Designing a minibinder against the thioesterase YbgC

A helical histidine next to an exposed strand edge is the landmark of this site on YbgC, a bacterial acyl-CoA thioester hydrolase.

Target sequence: MVSMRPVSGELRDGAHHLPVRVYYEDTDAGGVLYHAGHIRFFERGRTEFLRAIGINQSKLNAAATEDRILFVVRKMTIEYLKPALLDDLLDVVTEVYDIAGPRITLKQELRREGEAIATADVLVISIGGNFRPVKLPQEMVDLMWSAGA

Starting minibinder, 93 residues: MSDDDELVSVTLTIVLRNPGARLYDAEDLVGDIFYAIYTVLGVPVERRRTDAEPGDDGVHLRADFEVPRDRFEEVRAFIRENYGPHLRIEADS

In the starting model, that histidine, target His35, met Glu27 and Phe34 on the binder's first helix. The binder's second strand ran along the target's strand edge, with Arg48, Thr50 and Ala52 making backbone hydrogen bonds to target Tyr80, Ile78 and Met76, respectively.

All structures here were predicted, and the binding outcomes were computed from them rather than measured. Substitutions were always made in the parent, meaning the best binder so far.

1. Carrying Arg49→Glu + Glu53→Asp, the binder was predicted to bind far worse than the parent. On the strand, Arg49 had formed a salt bridge with target Glu79, and Glu53 had rested against target Lys75. The variant could not be placed reliably. Repulsion between the new Glu49 and target Glu79 is plausible, but neither substitution was isolated.

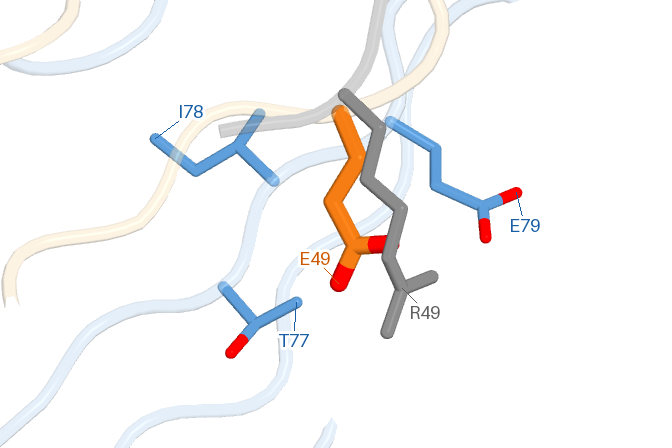
Arg49→Glu laid onto the parent's pose near target Thr77, Ile78 and Glu79, with the old side chain gray, the new one orange and target residues blue. Throughout, dashed lines are the polar contacts of just the one model drawn; the discussion ignores those that don't recur across predictions.

2. According to the prediction, Arg49→Asn made the binder much worse at holding the target. No dependable pose emerged. Short, neutral asparagine cannot replace the salt bridge to target Glu79, which this parent probably relied on.

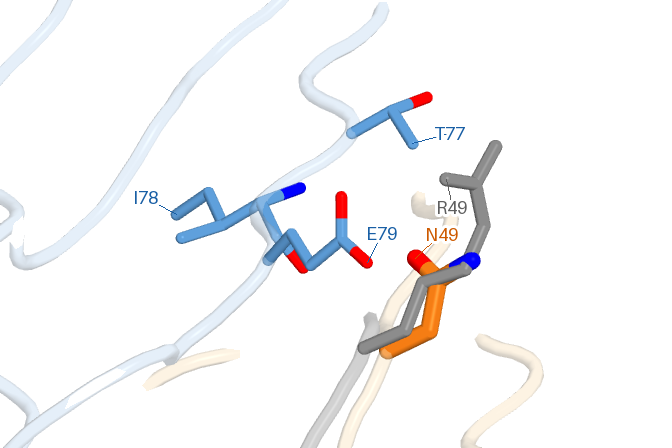
Arg49→Asn beside target Thr77, Ile78 and Glu79.

3. As a result of Gly31→Ala, predicted affinity was lost. This helix glycine had only grazed target Tyr34 and His35. The variant's placement was uncertain, so the contacts do not explain the cost of an added methyl group.

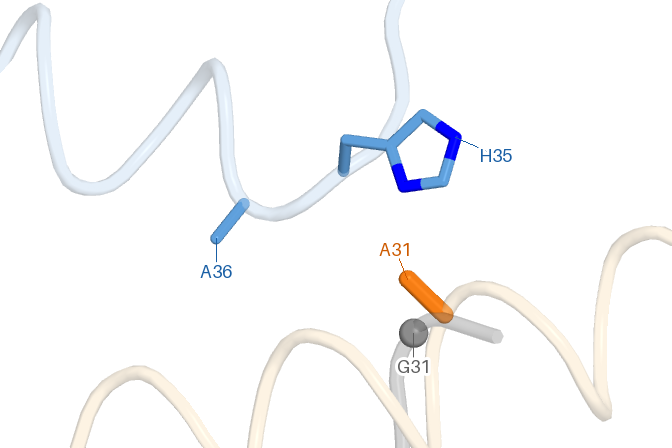
Gly31→Ala near target His35 and Ala36.

4. The Tyr24→Gln + Glu27→Gly + Asp32→Thr + Thr50→Val variant performed worse than the parent in the model. Tyr24 and Glu27 had covered target Ile39, while Glu27, Asp32 and the Thr50 backbone had hydrogen-bonded to target His35, Tyr34 and Ile78, respectively. Removing helix contacts may have hurt, but there was no trustworthy pose to check.

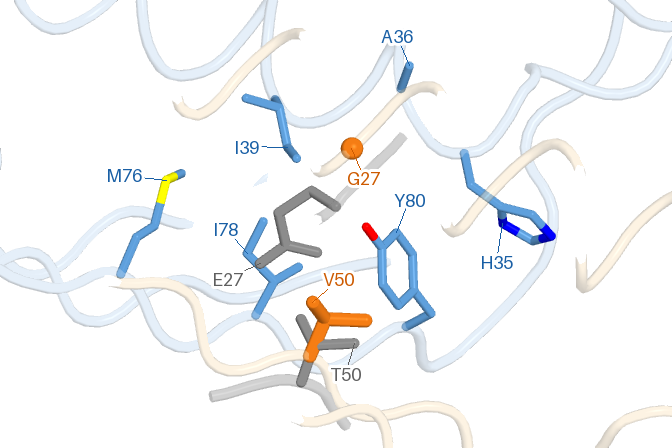
Thr50→Val and Glu27→Gly with target His35, Ile39, Ile78 and Tyr80.

5. Gly31→Tyr + Asp32→Ile left predicted binding about level. The binder adopted a different pose: Tyr31 lay against target Val72 and Arg74 and hydrogen-bonded to the backbone of target Val73. Position 32 traded its hydrogen bond to target Tyr34 for nonpolar contact with target Val72, Ile127 and Pro133. The exchange apparently broke even, and the parent stayed.

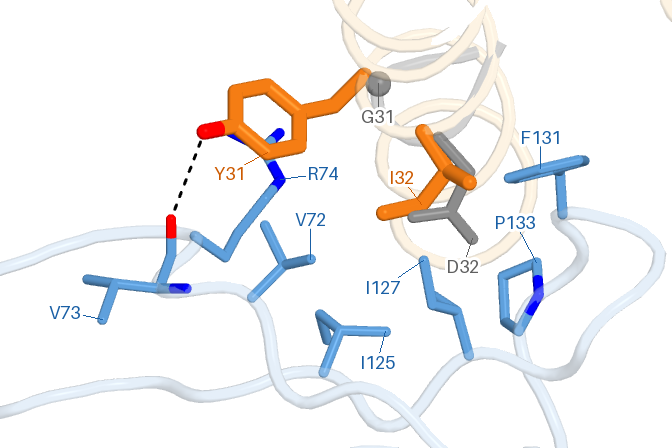
Asp32→Ile and Gly31→Tyr near target Val72, Val73, Arg74, Ile127 and Pro133, with the parent laid onto the new pose.

6. The Arg48→Lys variant was expected to bind less tightly than the parent. Arg48 had both paired with the backbone of target Tyr80 and leaned against that residue. Lysine gave no reliable pose, suggesting that positive charge alone did not reproduce arginine's fit.

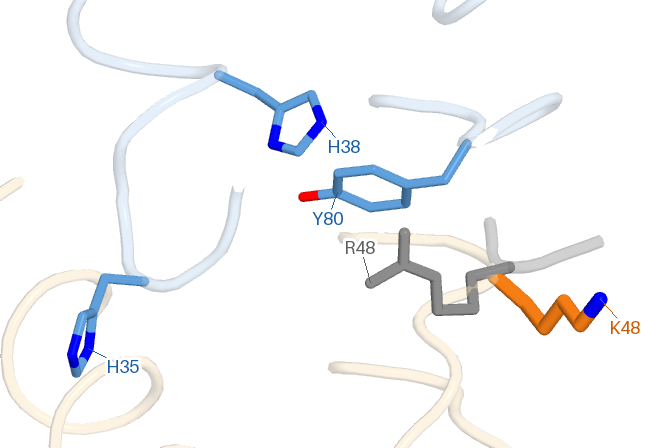
Arg48→Lys beside target His35, His38 and Tyr80.

7. With Arg48→Trp + Thr50→Asn, modelled binding was far weaker than the parent's. Both positions had paired with the target strand, at Tyr80 and Ile78, and the variant's pose was unresolved. Tryptophan's bulk or asparagine's low strand preference could have disturbed the pairing.

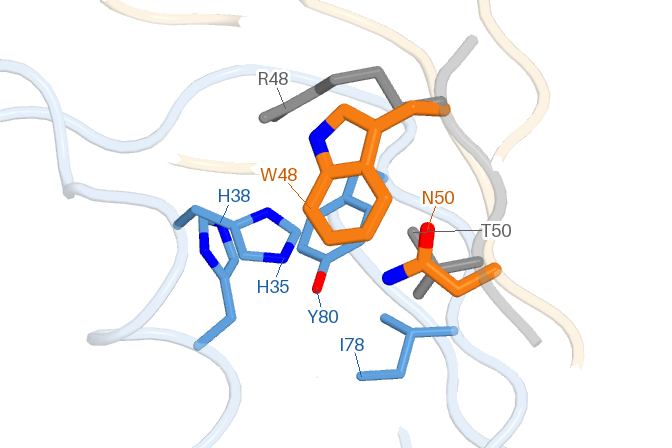
Arg48→Trp and Thr50→Asn laid onto the parent's pose near target His35, His38, Ile78 and Tyr80.

8. The prediction had Asp28→Glu + Asp51→Glu making the binder better at holding the target. On the helix, Asp28 had merely brushed target Tyr34 and Ala36, whereas Glu28 made a backbone hydrogen bond with the former and settled against the latter. On the strand, Glu51 kept a hydrogen bond to target Thr77 and added a salt bridge to target Lys75. Glutamate's longer reach probably helped at one or both positions, and this variant became the parent.

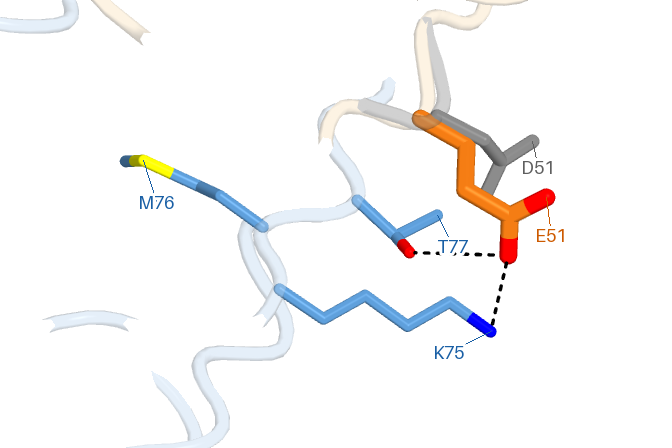
Asp51→Glu with target Lys75, Met76 and Thr77.

9. Following Asp32→Arg + Thr50→Ala, much of the computed affinity was lost. Arg32 gave up the hydrogen bond to target Tyr34. Ala50 kept its backbone pairing but no longer reached target Tyr80. Binder Glu27 and Glu28 also lost hydrogen bonds to target His35 and Tyr34, suggesting that the helix's hold had loosened.

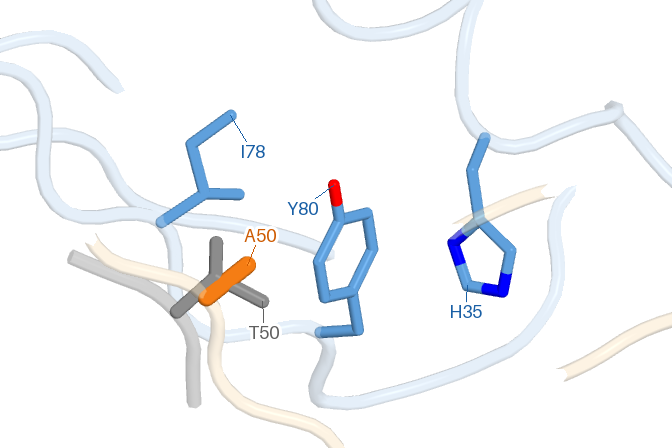
Thr50→Ala near target His35, Ile78 and Tyr80.

10. Against the target, the Arg49→Ser variant was predicted to perform far worse than the parent. Serine still touched target Glu79, but the salt bridge was gone. As with asparagine, this pointed to the charge pair mattering in this background.

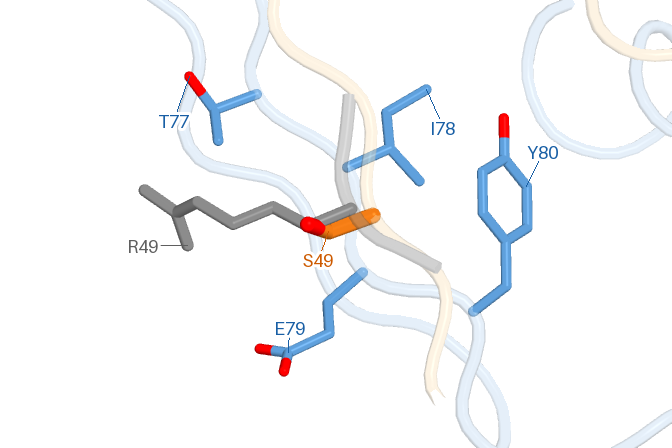
Arg49→Ser alongside target Thr77, Ile78, Glu79 and Tyr80.

11. Gly31→Asp sent predicted binding sharply downward. Glycine had sat lightly by target Tyr34 and His35, and the aspartate variant had no credible placement. This parent may have been unable to accommodate the side chain, though no new contacts were available to show why.

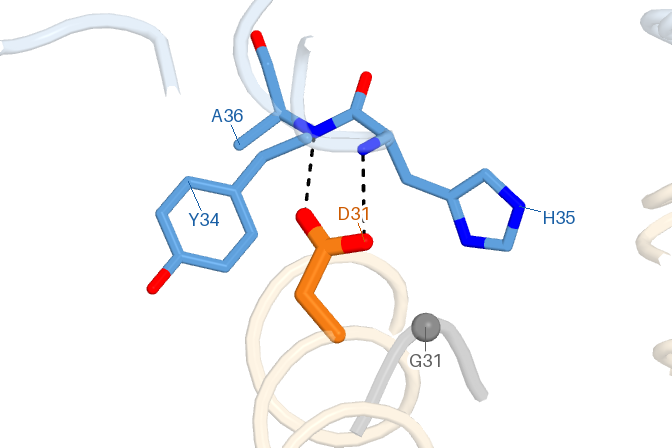
Gly31→Asp near target Tyr34, His35 and Ala36.

12. The Arg48→Tyr + Arg49→Gln + Glu51→Ser + Glu53→Asp variant was modelled as binding much less tightly than the parent. The strand slipped: Tyr48 paired with target Ile78, binder Glu46 took over target Tyr80, and Gln49 hydrogen-bonded to target Thr77. Salt bridges to target Glu79, Lys75 and Arg74 disappeared, and a new one from binder Glu28 to target Arg40 apparently could not compensate.

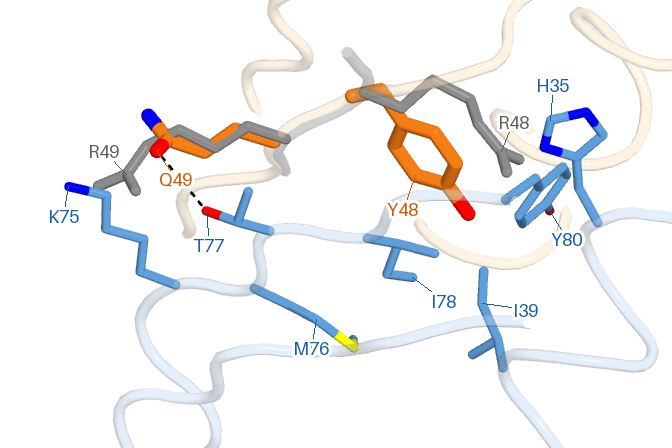
Arg48→Tyr and Arg49→Gln near target His35, Lys75, Thr77, Ile78 and Tyr80, with the parent laid onto the new pose.

13. Carrying Gly31→Asp + Arg47→Pro + Arg49→Ser + Pro54→Val, the binder was predicted to bind better than the parent. Asp31 hydrogen-bonded to target His35 and to the backbone of target His35 and Ala36, a natural role for a carboxylate at the start of a helix. Val54, which has the amide hydrogen that proline lacks, extended the backbone pairing to target Arg74. Loop position 47, previously without a steady partner, now met target Tyr80, as did a new hydrogen bond from binder Thr50. The salt bridge to target Glu79 was lost, along with helix hydrogen bonds to target Tyr34 and Tyr80. Since Asp31 and Ser49 had each been harmful alone, their effects evidently depended on context. All four substitutions were carried forward.

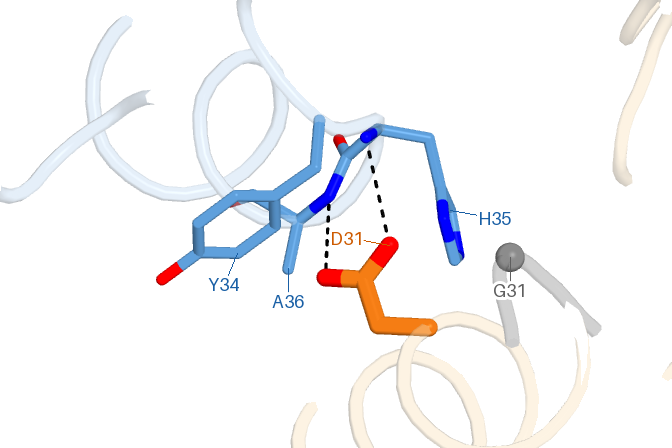
Gly31→Asp with target Tyr34, His35 and Ala36.

14. By the prediction, Glu28→Asp + Pro47→Ser made the binder worse at holding the target. Position 28 was marginal before and after, while Ser47 lost proline's contact with target Tyr80. Binder Arg48 gained contacts with target His35 and Tyr80, but binder Thr50 lost its hydrogen bond to that tyrosine. A more flexible loop is one possible cause.

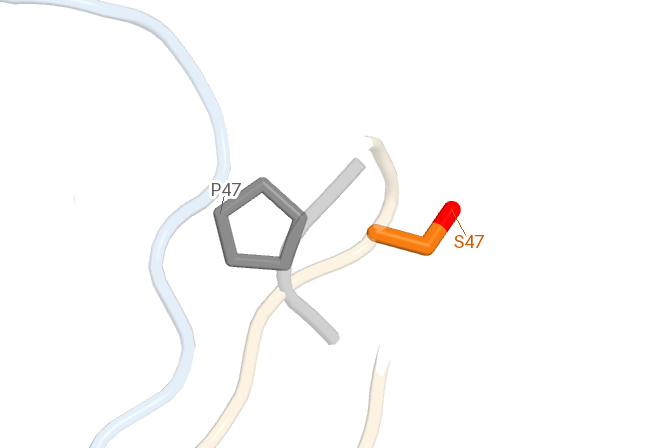
Pro47→Ser with the parent laid onto the new pose and no target residue close enough to draw.

15. As a result of Glu27→His, predicted affinity was gained. Glutamate had hydrogen-bonded to target His35 and touched target Ile39. Histidine instead nestled against target Ala36 and Ile39, and binder Tyr24 also reached that alanine, although binder Glu51 lost its hydrogen bond to target Thr77. With Asp31 already engaging target His35, a ring may have suited this nonpolar patch better than another acid. This variant became the parent.

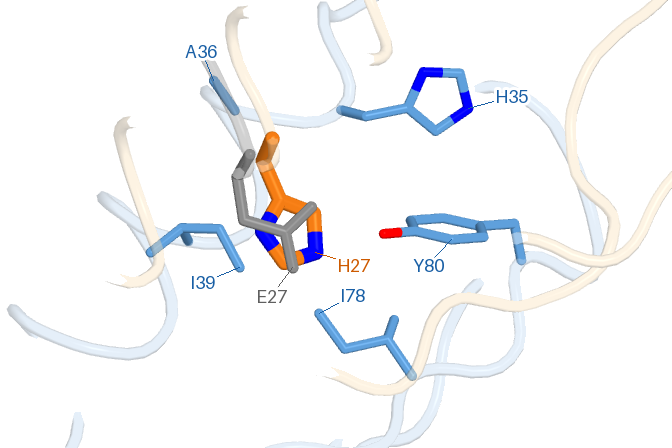
Glu27→His among target His35, Ala36, Ile39, Ile78 and Tyr80.

16. The Glu28→Ile + Arg48→Glu + Ala52→Asp + Glu53→Leu variant performed far worse than the parent in the model. Glu48 lost the backbone pairing with target Tyr80, and binder Glu51 stopped resting on target Thr77. The other substituted positions kept similar contacts. The strand may have frayed, and aspartate is a poor strand former, but no single substitution can be blamed.

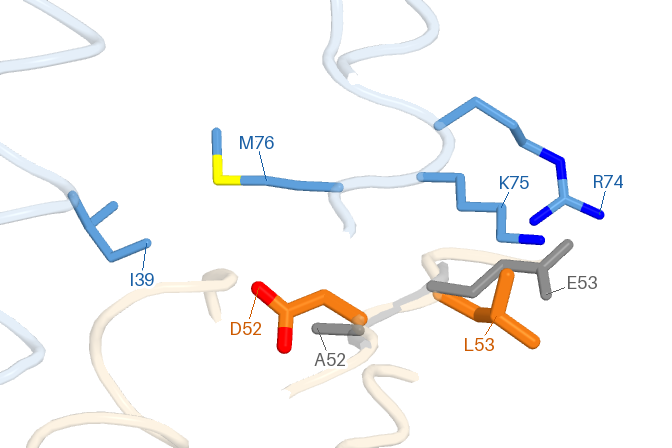
Ala52→Asp and Glu53→Leu near target Ile39, Arg74, Lys75 and Met76.

17. His27→Gly + Pro47→Lys + Ser49→Thr + Glu53→Gln moved predicted binding steeply downward. Gly27 only skimmed target Ala36 and Ile39, where the ring had sat. Lys47 touched target His35, as proline had in this parent, and also target Tyr80, while Thr49 and Gln53 kept the same partners. Lost packing and a less stable helix are plausible causes, though Gly27 was not tested alone.

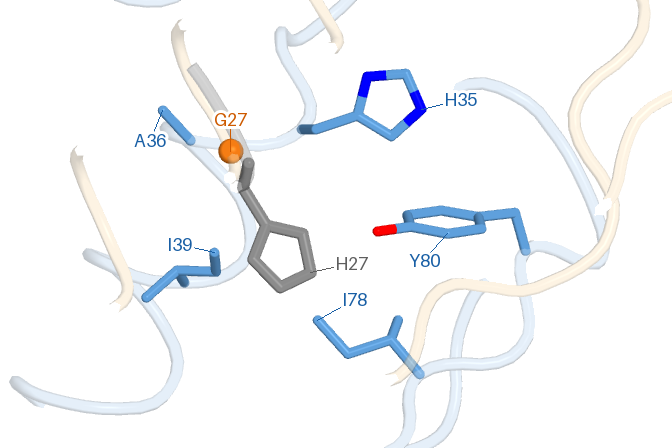
His27→Gly near target His35, Ala36, Ile39, Ile78 and Tyr80.

The best design was variant 15, predicted to bind far better than the start. It carried Glu27→His + Asp28→Glu + Gly31→Asp + Arg47→Pro + Arg49→Ser + Asp51→Glu + Pro54→Val, and its interface was modelled with confidence.

Final sequence: MSDDDELVSVTLTIVLRNPGARLYDAHELVDDIFYAIYTVLGVPVEPRSTEAEVGDDGVHLRADFEVPRDRFEEVRAFIRENYGPHLRIEADS

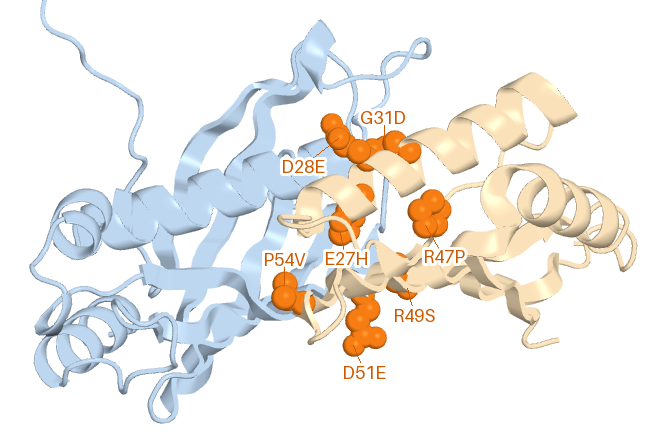
The final complex, with the target pale blue, the binder pale orange and side chains that differ from the start as orange spheres.

For this target, the predictions favor a binder strand whose positions 48, 50, 52 and 54 pair with the backbone of target Tyr80, Ile78, Met76 and Arg74. The preferred set was arginine, threonine, alanine and valine, with Thr50 also hydrogen-bonding to target Tyr80 and Glu51 reaching target Lys75. Proline was favored in the loop at 47, though never tested alone.

On the binder helix, they favor Leu23 against target Val73, rings at 24 and 27 over target Ala36 and Ile39, and a Tyr24 hydrogen bond to target Arg40. Asp31 suited target His35, but only in the company of Pro47, Ser49 and Val54. Outside that combination, the predictions favor keeping Arg49 opposite target Glu79. They disfavor replacing binder Arg48, as well as combinations that put glycine at 27, replace Thr50 or strip the strand of its salt bridges.